A binder for the HTH cro/C1-type domain-containing protein from Hyphomicrobiales faced a chemically mixed site. Short helices and their connecting loops placed small and hydrophobic residues next to acidic ones, so the binder had to cover nonpolar surface while also accommodating carboxylates, which are costly to strip of water.

Target sequence: MLTTGYQLAAARALIGMDQATLATLANVSADTIQSLEASKHEAIGGPVQSVKAVQTALEKEGVEFLNHGQPGVRLKNGAEGSGSITVEELTSENDE

The starting binder was a nanobody (VHH) of 122 residues: QVQLVESGGGSVQAGGSLRLSCAASGSFSRIRVMGWYRQAPGKQRELVAAITSLGMPAYADFVKGRFTISRDNAKNTVYLQMNSLKPEDTAVYYCKAGVRSLSTPRGFEAYWGQGTQVTVSS

A model of the two together, with the target as the first chain:
Amino acid sequence: MLTTGYQLAAARALIGMDQATLATLANVSADTIQSLEASKHEAIGGPVQSVKAVQTALEKEGVEFLNHGQPGVRLKNGAEGSGSITVEELTSENDE
Amino acid sequence: QVQLVESGGGSVQAGGSLRLSCAASGSFSRIRVMGWYRQAPGKQRELVAAITSLGMPAYADFVKGRFTISRDNAKNTVYLQMNSLKPEDTAVYYCKAGVRSLSTPRGFEAYWGQGTQVTVSS
Repeated sequence: MLTTGYQLAAARALIGMDQATLATLANVSADTIQSLEASKHEAIGGPVQSVKAVQTALEKEGVEFLNHGQPGVRLKNGAEGSGSITVEELTSENDE
Repeated sequence: QVQLVESGGGSVQAGGSLRLSCAASGSFSRIRVMGWYRQAPGKQRELVAAITSLGMPAYADFVKGRFTISRDNAKNTVYLQMNSLKPEDTAVYYCKAGVRSLSTPRGFEAYWGQGTQVTVSS
């Protein structure tokens, strides 16, 4: 489940997607994406519908959200561009 | 390093069509999202269209069904078919590719082409 701003930024980085493209795919404003990512380590605020739309758009691109004790992301098995991001990669802020 | 080479720009009358191409070359084999931005004189660069490697397109609202983005994953090439062109579409069009990079702290790098001019006269 998508729960933090850094988790969202890491998901975009994993698939090489900028905020404008994600906003369009999720049918939300680019300001919404920027605001959600501004939560950093904190719980994502904002409308439940918008958060769900963003999560769904990323999951359709093969992103899997991990929440076993710490927020994380990986690419699903069989998704194009396989593999997972290490913990070190997930903790970096994305300024894209 | 990724290089992006745009082609297909030029001058056309209002109502006409152009097809832009952008070929990616370099050492990266995993370009998942590619697309087009444009910048008119005195304006900020804005998204026109992007497409994922799974074929999911994203279009800016001003496109209104006039443009179609497509890609050939085997060639790392994206195309933008622009129909029903208007003078307002006059701009430099830039190809953009986003790649996962383990050599950066953020795990992500963005690359841009040099731009190709599109001019639509009334």

All structures and outcomes described here were computed, and none was tested experimentally. Residues were numbered sequentially along each chain, not by an antibody scheme.

In the starting model, the binder's CDR1 lay against target I15, G16, M17 and L75, while CDR2 met target T21, T24, L25 and E61. CDR3 packed on target A13, L14 and G16 and formed salt bridges from K96 to target D18 and from R106 to target D95. In the framework, Y37 hydrogen-bonded to target D18 and L47 rested on target A20. Each variant made one swap in the running best, initially this design, and was compared with it.

With R30F in CDR1, the binder was predicted to rank below the running best. R30 had no steady contact with the target, yet the phenylalanine variant could not be placed with confidence. Direct contacts did not explain this, although a positive charge may have been useful near an acidic surface.

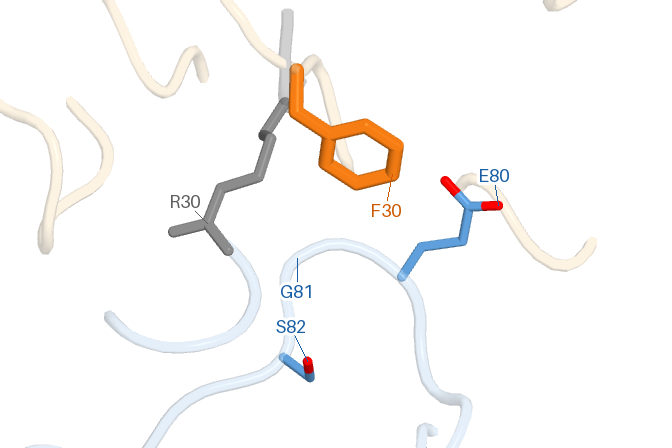
R30F near target E80, G81 and S82, with the old side chain in gray, the new one in orange and target residues in blue. Here and below, any dashes link polar atoms that lie close in one sampled model; the description keeps to bonds found in a majority of the models.

R32Y, also in CDR1, was predicted to make the binder bind worse. R32 had packed on target I15 and L75 and hydrogen-bonded to the backbone of target E61, whereas the variant had no reliable pose. Tyrosine's long, rigid side chain may have been a poor fit for a spot combining nonpolar packing with a polar contact.

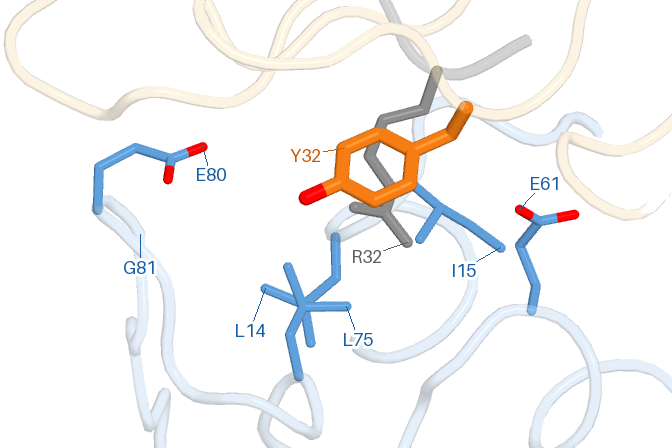
R32Y beside target I15, E61, L75 and E80.

In predicted binding, the V33H variant was severely impaired. This CDR1 valine had rested on target G16 and M17, and histidine left the binding mode uncertain. Because glycine has no side chain, a partner can come close to its backbone, which probably suited compact valine better than a larger, polar ring.

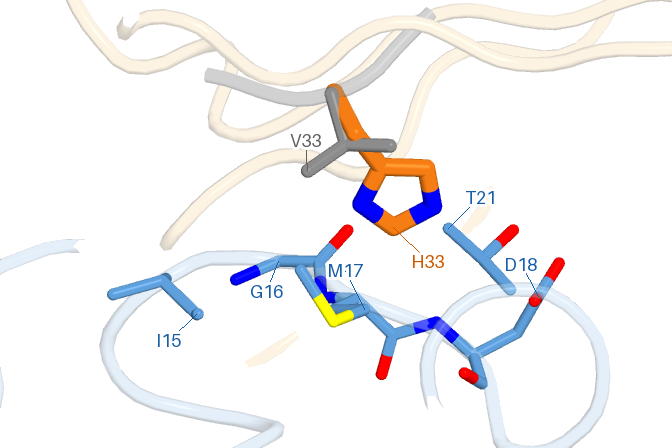
V33H, laid onto the earlier pose, with target G16, M17 and D18.

The computed effect of S53E in CDR2 was strongly unfavorable. S53 had made no persistent contact, and no convincing complex emerged with glutamate. Repulsion was a plausible cause, since this part of the binder lay near target E61 and E80.

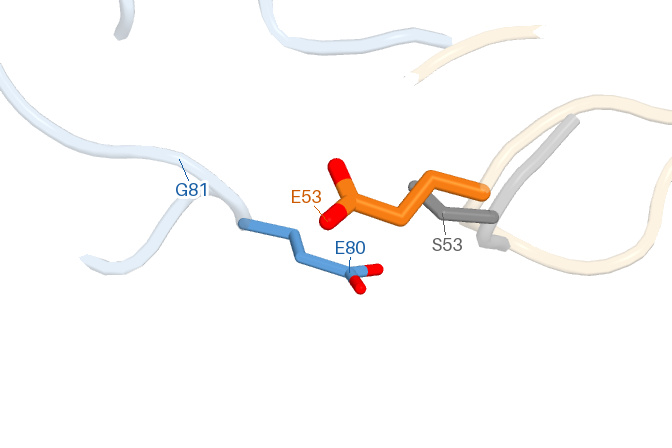
S53E, laid onto the earlier pose, near target E80 and G81.

The V99T swap in CDR3 was expected to leave the binder less able to bind. V99 had only grazed target G16, but the threonine variant lacked a dependable pose. The two side chains have nearly the same shape, so the added hydroxyl may have disturbed the loop itself; the interface contacts offered no explanation.

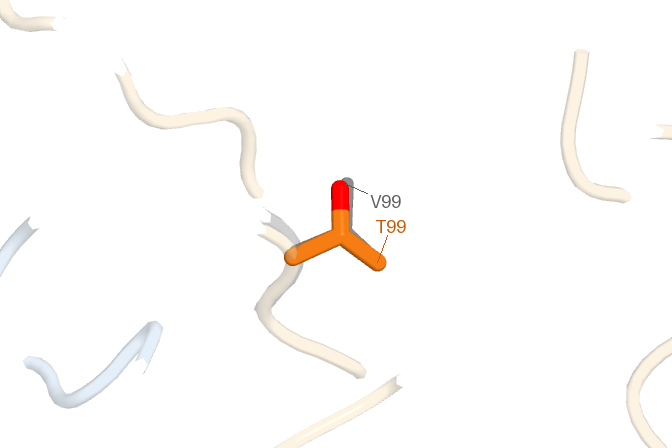
V99T, laid onto the earlier pose, with no target residue close enough to be drawn.

With R32E, the binder was predicted to rank far below the running best. The arginine's packing on target I15 and L75 and its bond to the target E61 backbone gave way to an unresolved pose. Glutamate could not donate that hydrogen bond, and its negative charge was probably repelled by target E61 and E80.

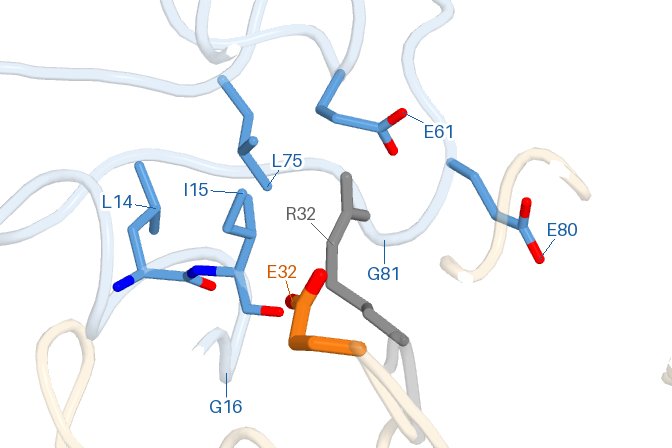
R32E, laid onto the earlier pose, with target I15, E61, L75 and E80.

G98T in CDR3 made no appreciable difference to predicted binding. Where glycine had just brushed target G16, threonine packed on it and hydrogen-bonded to its backbone. However, the pose shifted, and binder V33, R100 and F108 lost their packing on target G16, L14 and A13, respectively. The gain and the losses apparently cancelled, and G98 was retained.

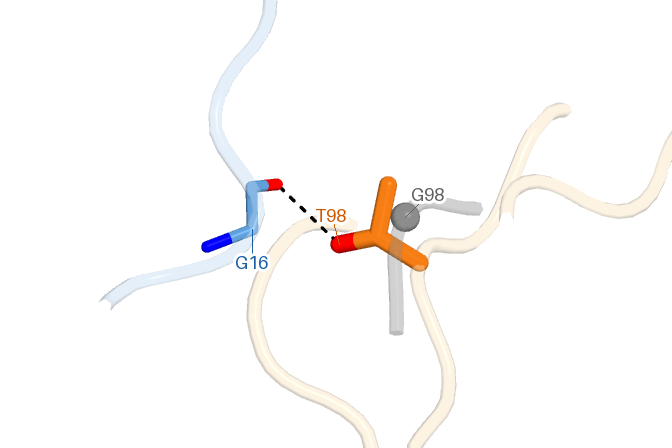
G98T next to target G16.

Modelled binding of the A58V variant was badly impaired. This CDR2 alanine had packed on T24 and L25 of a target helix, and with valine the complex was no longer well defined. The two extra methyl groups probably found no room against the helix.

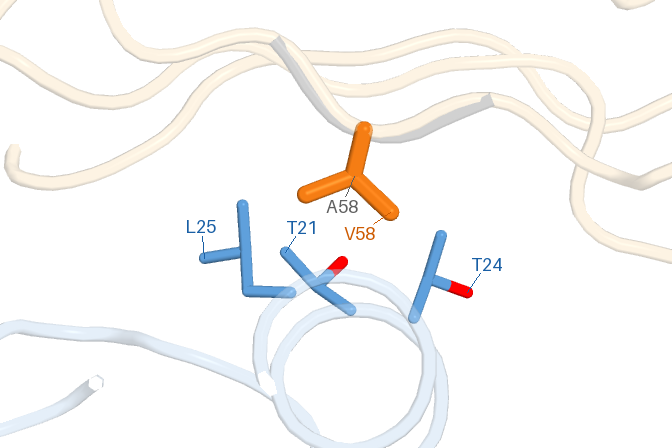
A58V, laid onto the earlier pose, with target T21, T24 and L25.

The predicted effect of A58L was also strongly unfavorable. Leucine, which branches one carbon farther out than valine, likewise gave no trustworthy pose in place of alanine's contact with target T24 and L25. Together, the two variants suggested that space was limiting here and that added hydrophobicity could not compensate.

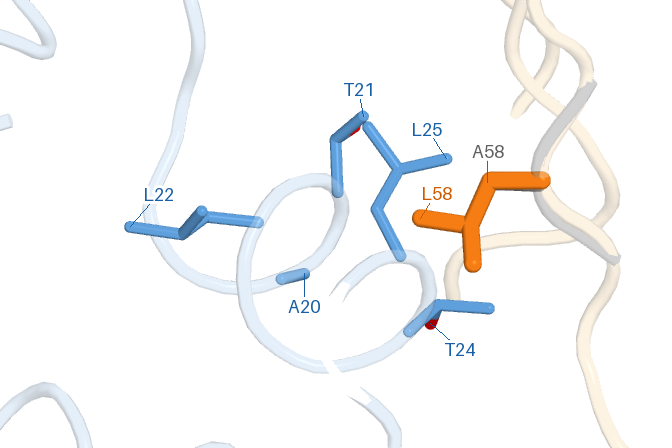
A58L, laid onto the earlier pose, with target T21, T24 and L25.

The S53P variant was predicted to be about as able to bind as the running best. Unlike the serine, proline lightly touched target E61, while binder R32 gained packing on target G16 and a salt bridge to target E80. These additions brought no net benefit, and the swap was not kept. Tolerance of proline was consistent with glutamate's charge or length having been the earlier problem.

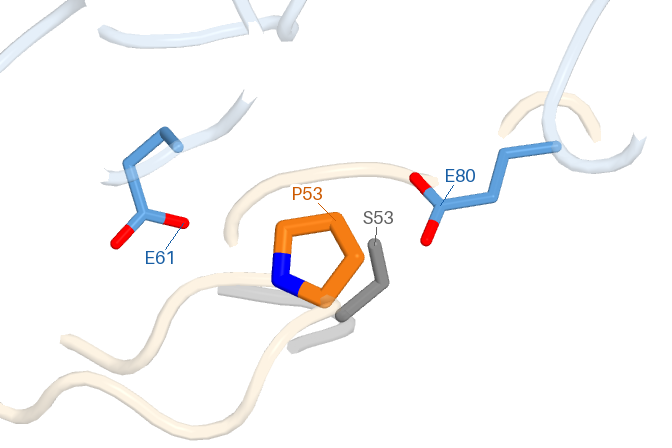
S53P near target E61 and E80.

With A110K in CDR3, the binder was expected to rank below the running best. A110 had no lasting target contact, and the lysine variant did not settle into a clear pose. The contacts left the cause open, but extra positive charge was evidently not a general route to improvement.

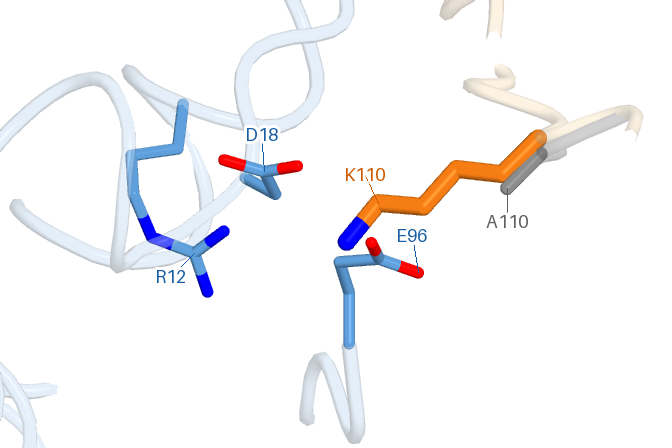
A110K, laid onto the earlier pose, with target R12, D18 and E96.

M56S in CDR2 was predicted to make the binder bind better. Methionine had only skimmed target L25 and E61, whereas serine hydrogen-bonded to target E61, as binder T52 had done from the start. A short hydroxyl side chain probably served this acidic residue better than a loosely placed nonpolar one. Although binder V33 lost its packing on target G16, the variant became the running best.

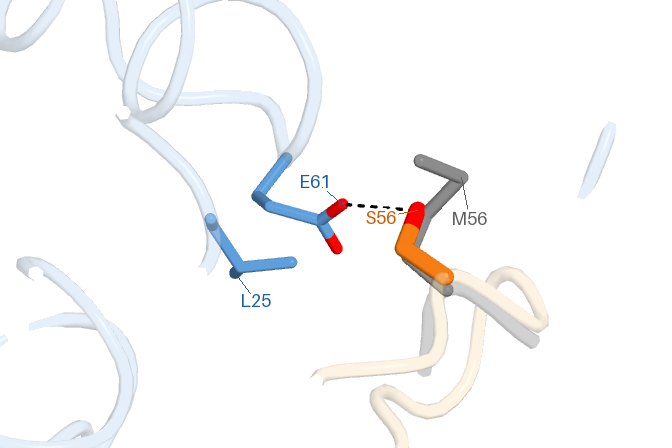
M56S beside target L25 and E61.

Made on this new background, the R30F variant was severely impaired in predicted binding. In the running best, R30 now packed on target E80 and formed a salt bridge with it, while phenylalanine again yielded no credible pose. The loss of that ion pair may explain why the same swap cost more than before.

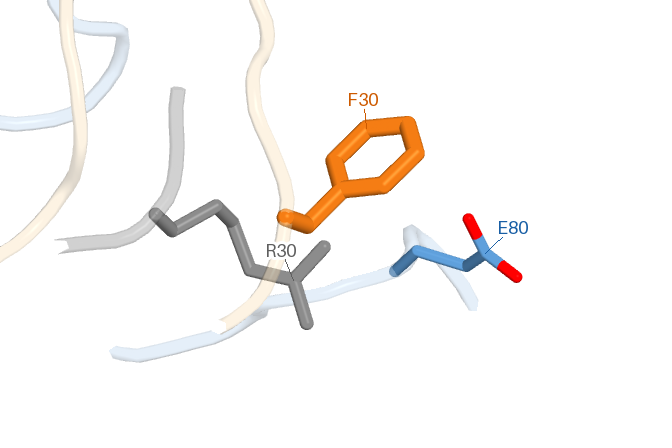
R30F next to target E80.

The computed effect of T52D in CDR2 was strongly unfavorable. T52 had both packed on target E61 and hydrogen-bonded to it, and the aspartate variant could not be positioned reliably. Replacing a hydroxyl donor with a carboxylate most likely set two negative charges against each other.

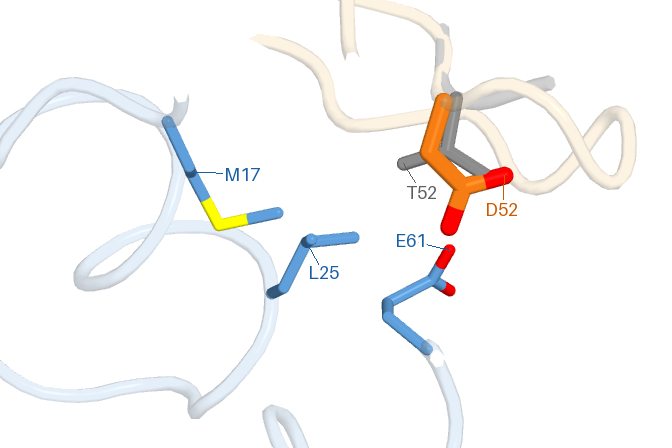
T52D, laid onto the earlier pose, with target M17, L25 and E61.

The F108D swap in CDR3 was predicted to leave the binder far less able to bind. The phenyl ring had covered target A13 and G16, and with aspartate the pose became doubtful. A short, charged side chain presumably could not replace a broad nonpolar face over these small residues, particularly with target D18 nearby.

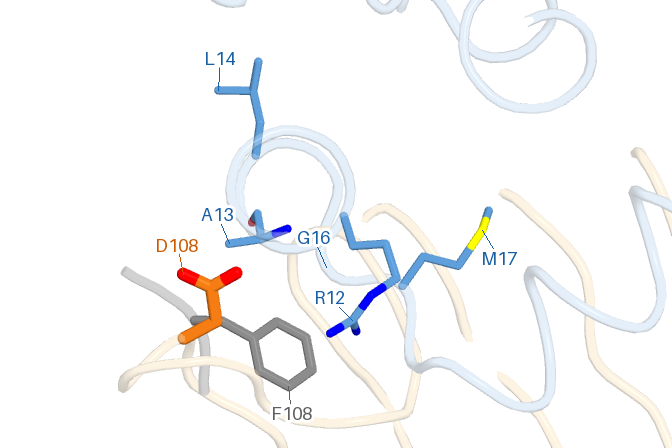
F108D, laid onto the earlier pose, with target R12, A13 and G16.

With F108Y, the binder was predicted to rank above the running best. Tyrosine preserved the packing on target A13 and G16, and binder V33 regained its contact with target G16. No hydrogen bond appeared for the new hydroxyl, so the benefit may have come from slightly different seating of the ring and its neighbors. The swap was carried forward with M56S.

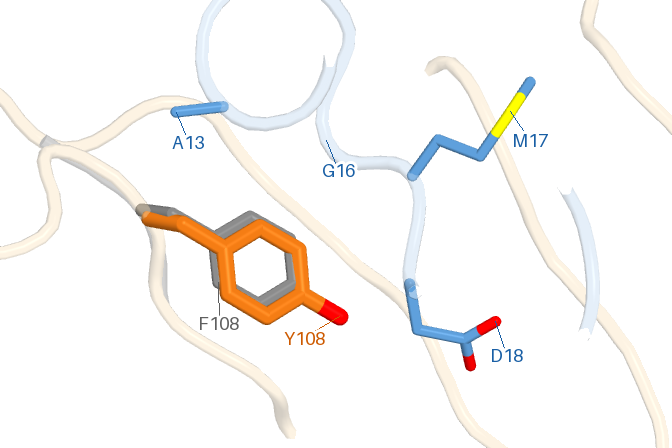
F108Y with target A13, G16, M17 and D18, the old binder laid onto the new pose.

R32H was expected to make the binder bind better. By this stage R32 packed on target I15 and E80; histidine kept the contact with target I15 and both packed on and hydrogen-bonded to target E61. Its ring, shorter than tyrosine and lacking glutamate's negative charge, seemed to suit this junction of nonpolar and acidic surface, although those two residues had been tried on an earlier background. This variant became the running best.

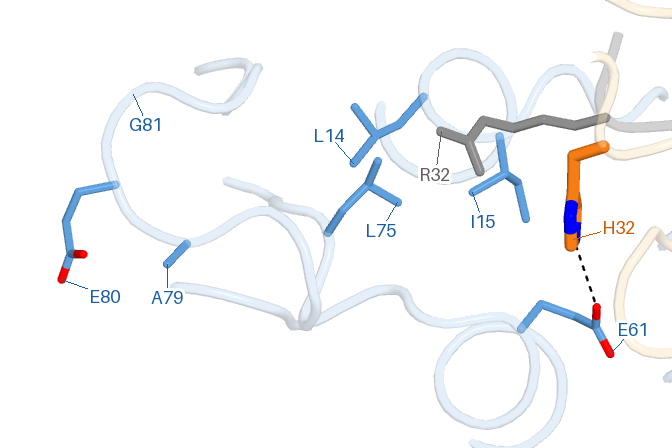
R32H beside target I15, E61, L75 and E80.

In predicted binding, the R100Y variant was improved. The CDR3 arginine had packed only on target L14, without forming a salt bridge, whereas tyrosine covered both target A13 and L14. An aromatic face probably matched this nonpolar stretch of helix better than a flexible, charged chain did. The swap was added to the running best.

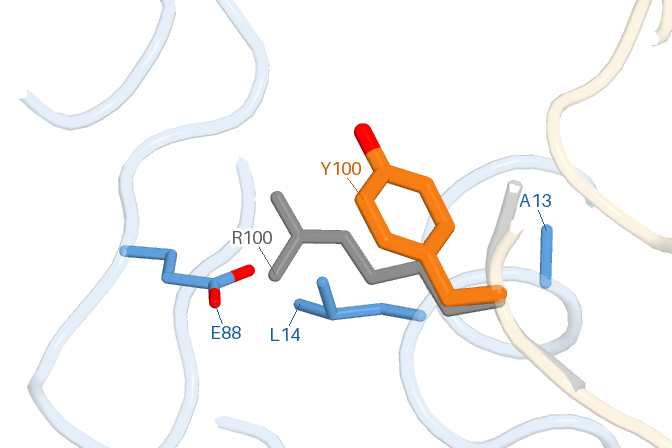
R100Y with target A13, L14 and E88, the old binder laid onto the new pose.

The computed effect of I31Y in CDR1 was roughly neutral. Isoleucine had made only glancing contact with target E80, while tyrosine packed on target I15, L75 and A79. At the same time, binder H32 lost its packing on target I15 and its hydrogen bond to target E61. The new ring appeared to gain at its neighbor's expense, and I31 was retained.

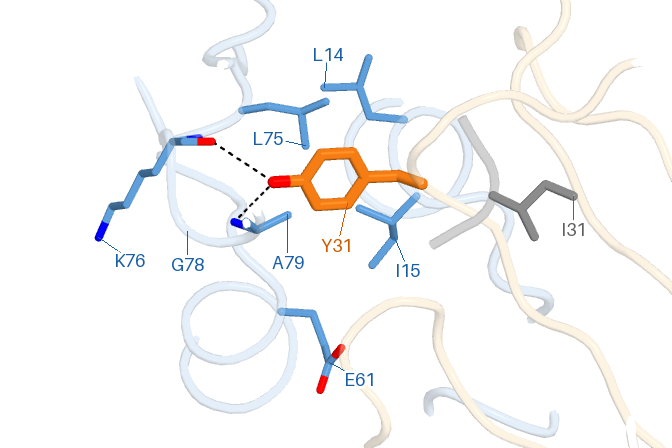
I31Y with target I15, E61, L75 and A79.

The best design overall therefore carried R32H, M56S, F108Y and R100Y. It was predicted to bind far better than the starting nanobody, and its interface was modelled with confidence.

Final sequence: QVQLVESGGGSVQAGGSLRLSCAASGSFSRIHVMGWYRQAPGKQRELVAAITSLGSPAYADFVKGRFTISRDNAKNTVYLQMNSLKPEDTAVYYCKAGVYSLSTPRGYEAYWGQGTQVTVSS

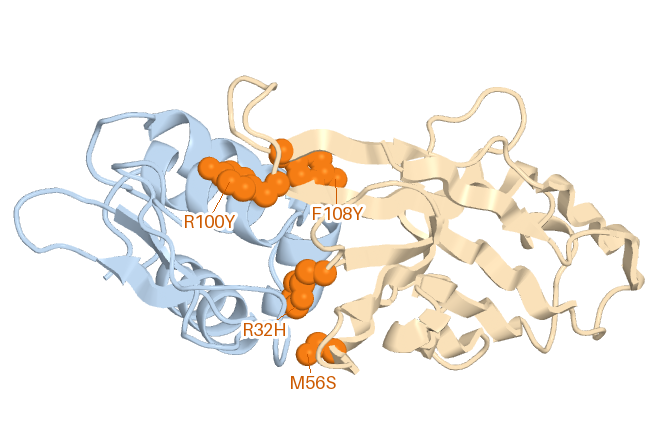
The final complex, with the target in pale blue, the binder in pale orange and the side chains that differ from the start as orange spheres.

Taken together, the predictions favored neutral hydrogen-bonding side chains around target E61, supplied by binder H32, T52 and S56, with H32 also packing on target I15. They favored aromatic rings over target A13, L14 and G16, supplied by binder Y100 and Y108; in the final model, Y108 also reached target M17 and D18. Compact side chains were preferred at binder V33, against target G16 and M17, and at binder A58, against target T24 and L25, and arginine was preferred to phenylalanine at position 30, beside target E80. Binder Y37 and K96 paired with target D18, and binder L47 and A50 packed on target A20 and T21, but these positions were never varied.

The predictions disfavored acidic residues at binder positions 32, 52, 53 and 108, added bulk at 33 and 58, and tyrosine at 32. Threonine at 99 and lysine at 110 were also disfavored, for less clear reasons. New contacts that displaced existing ones, as at 31 and 98, offered no predicted advantage.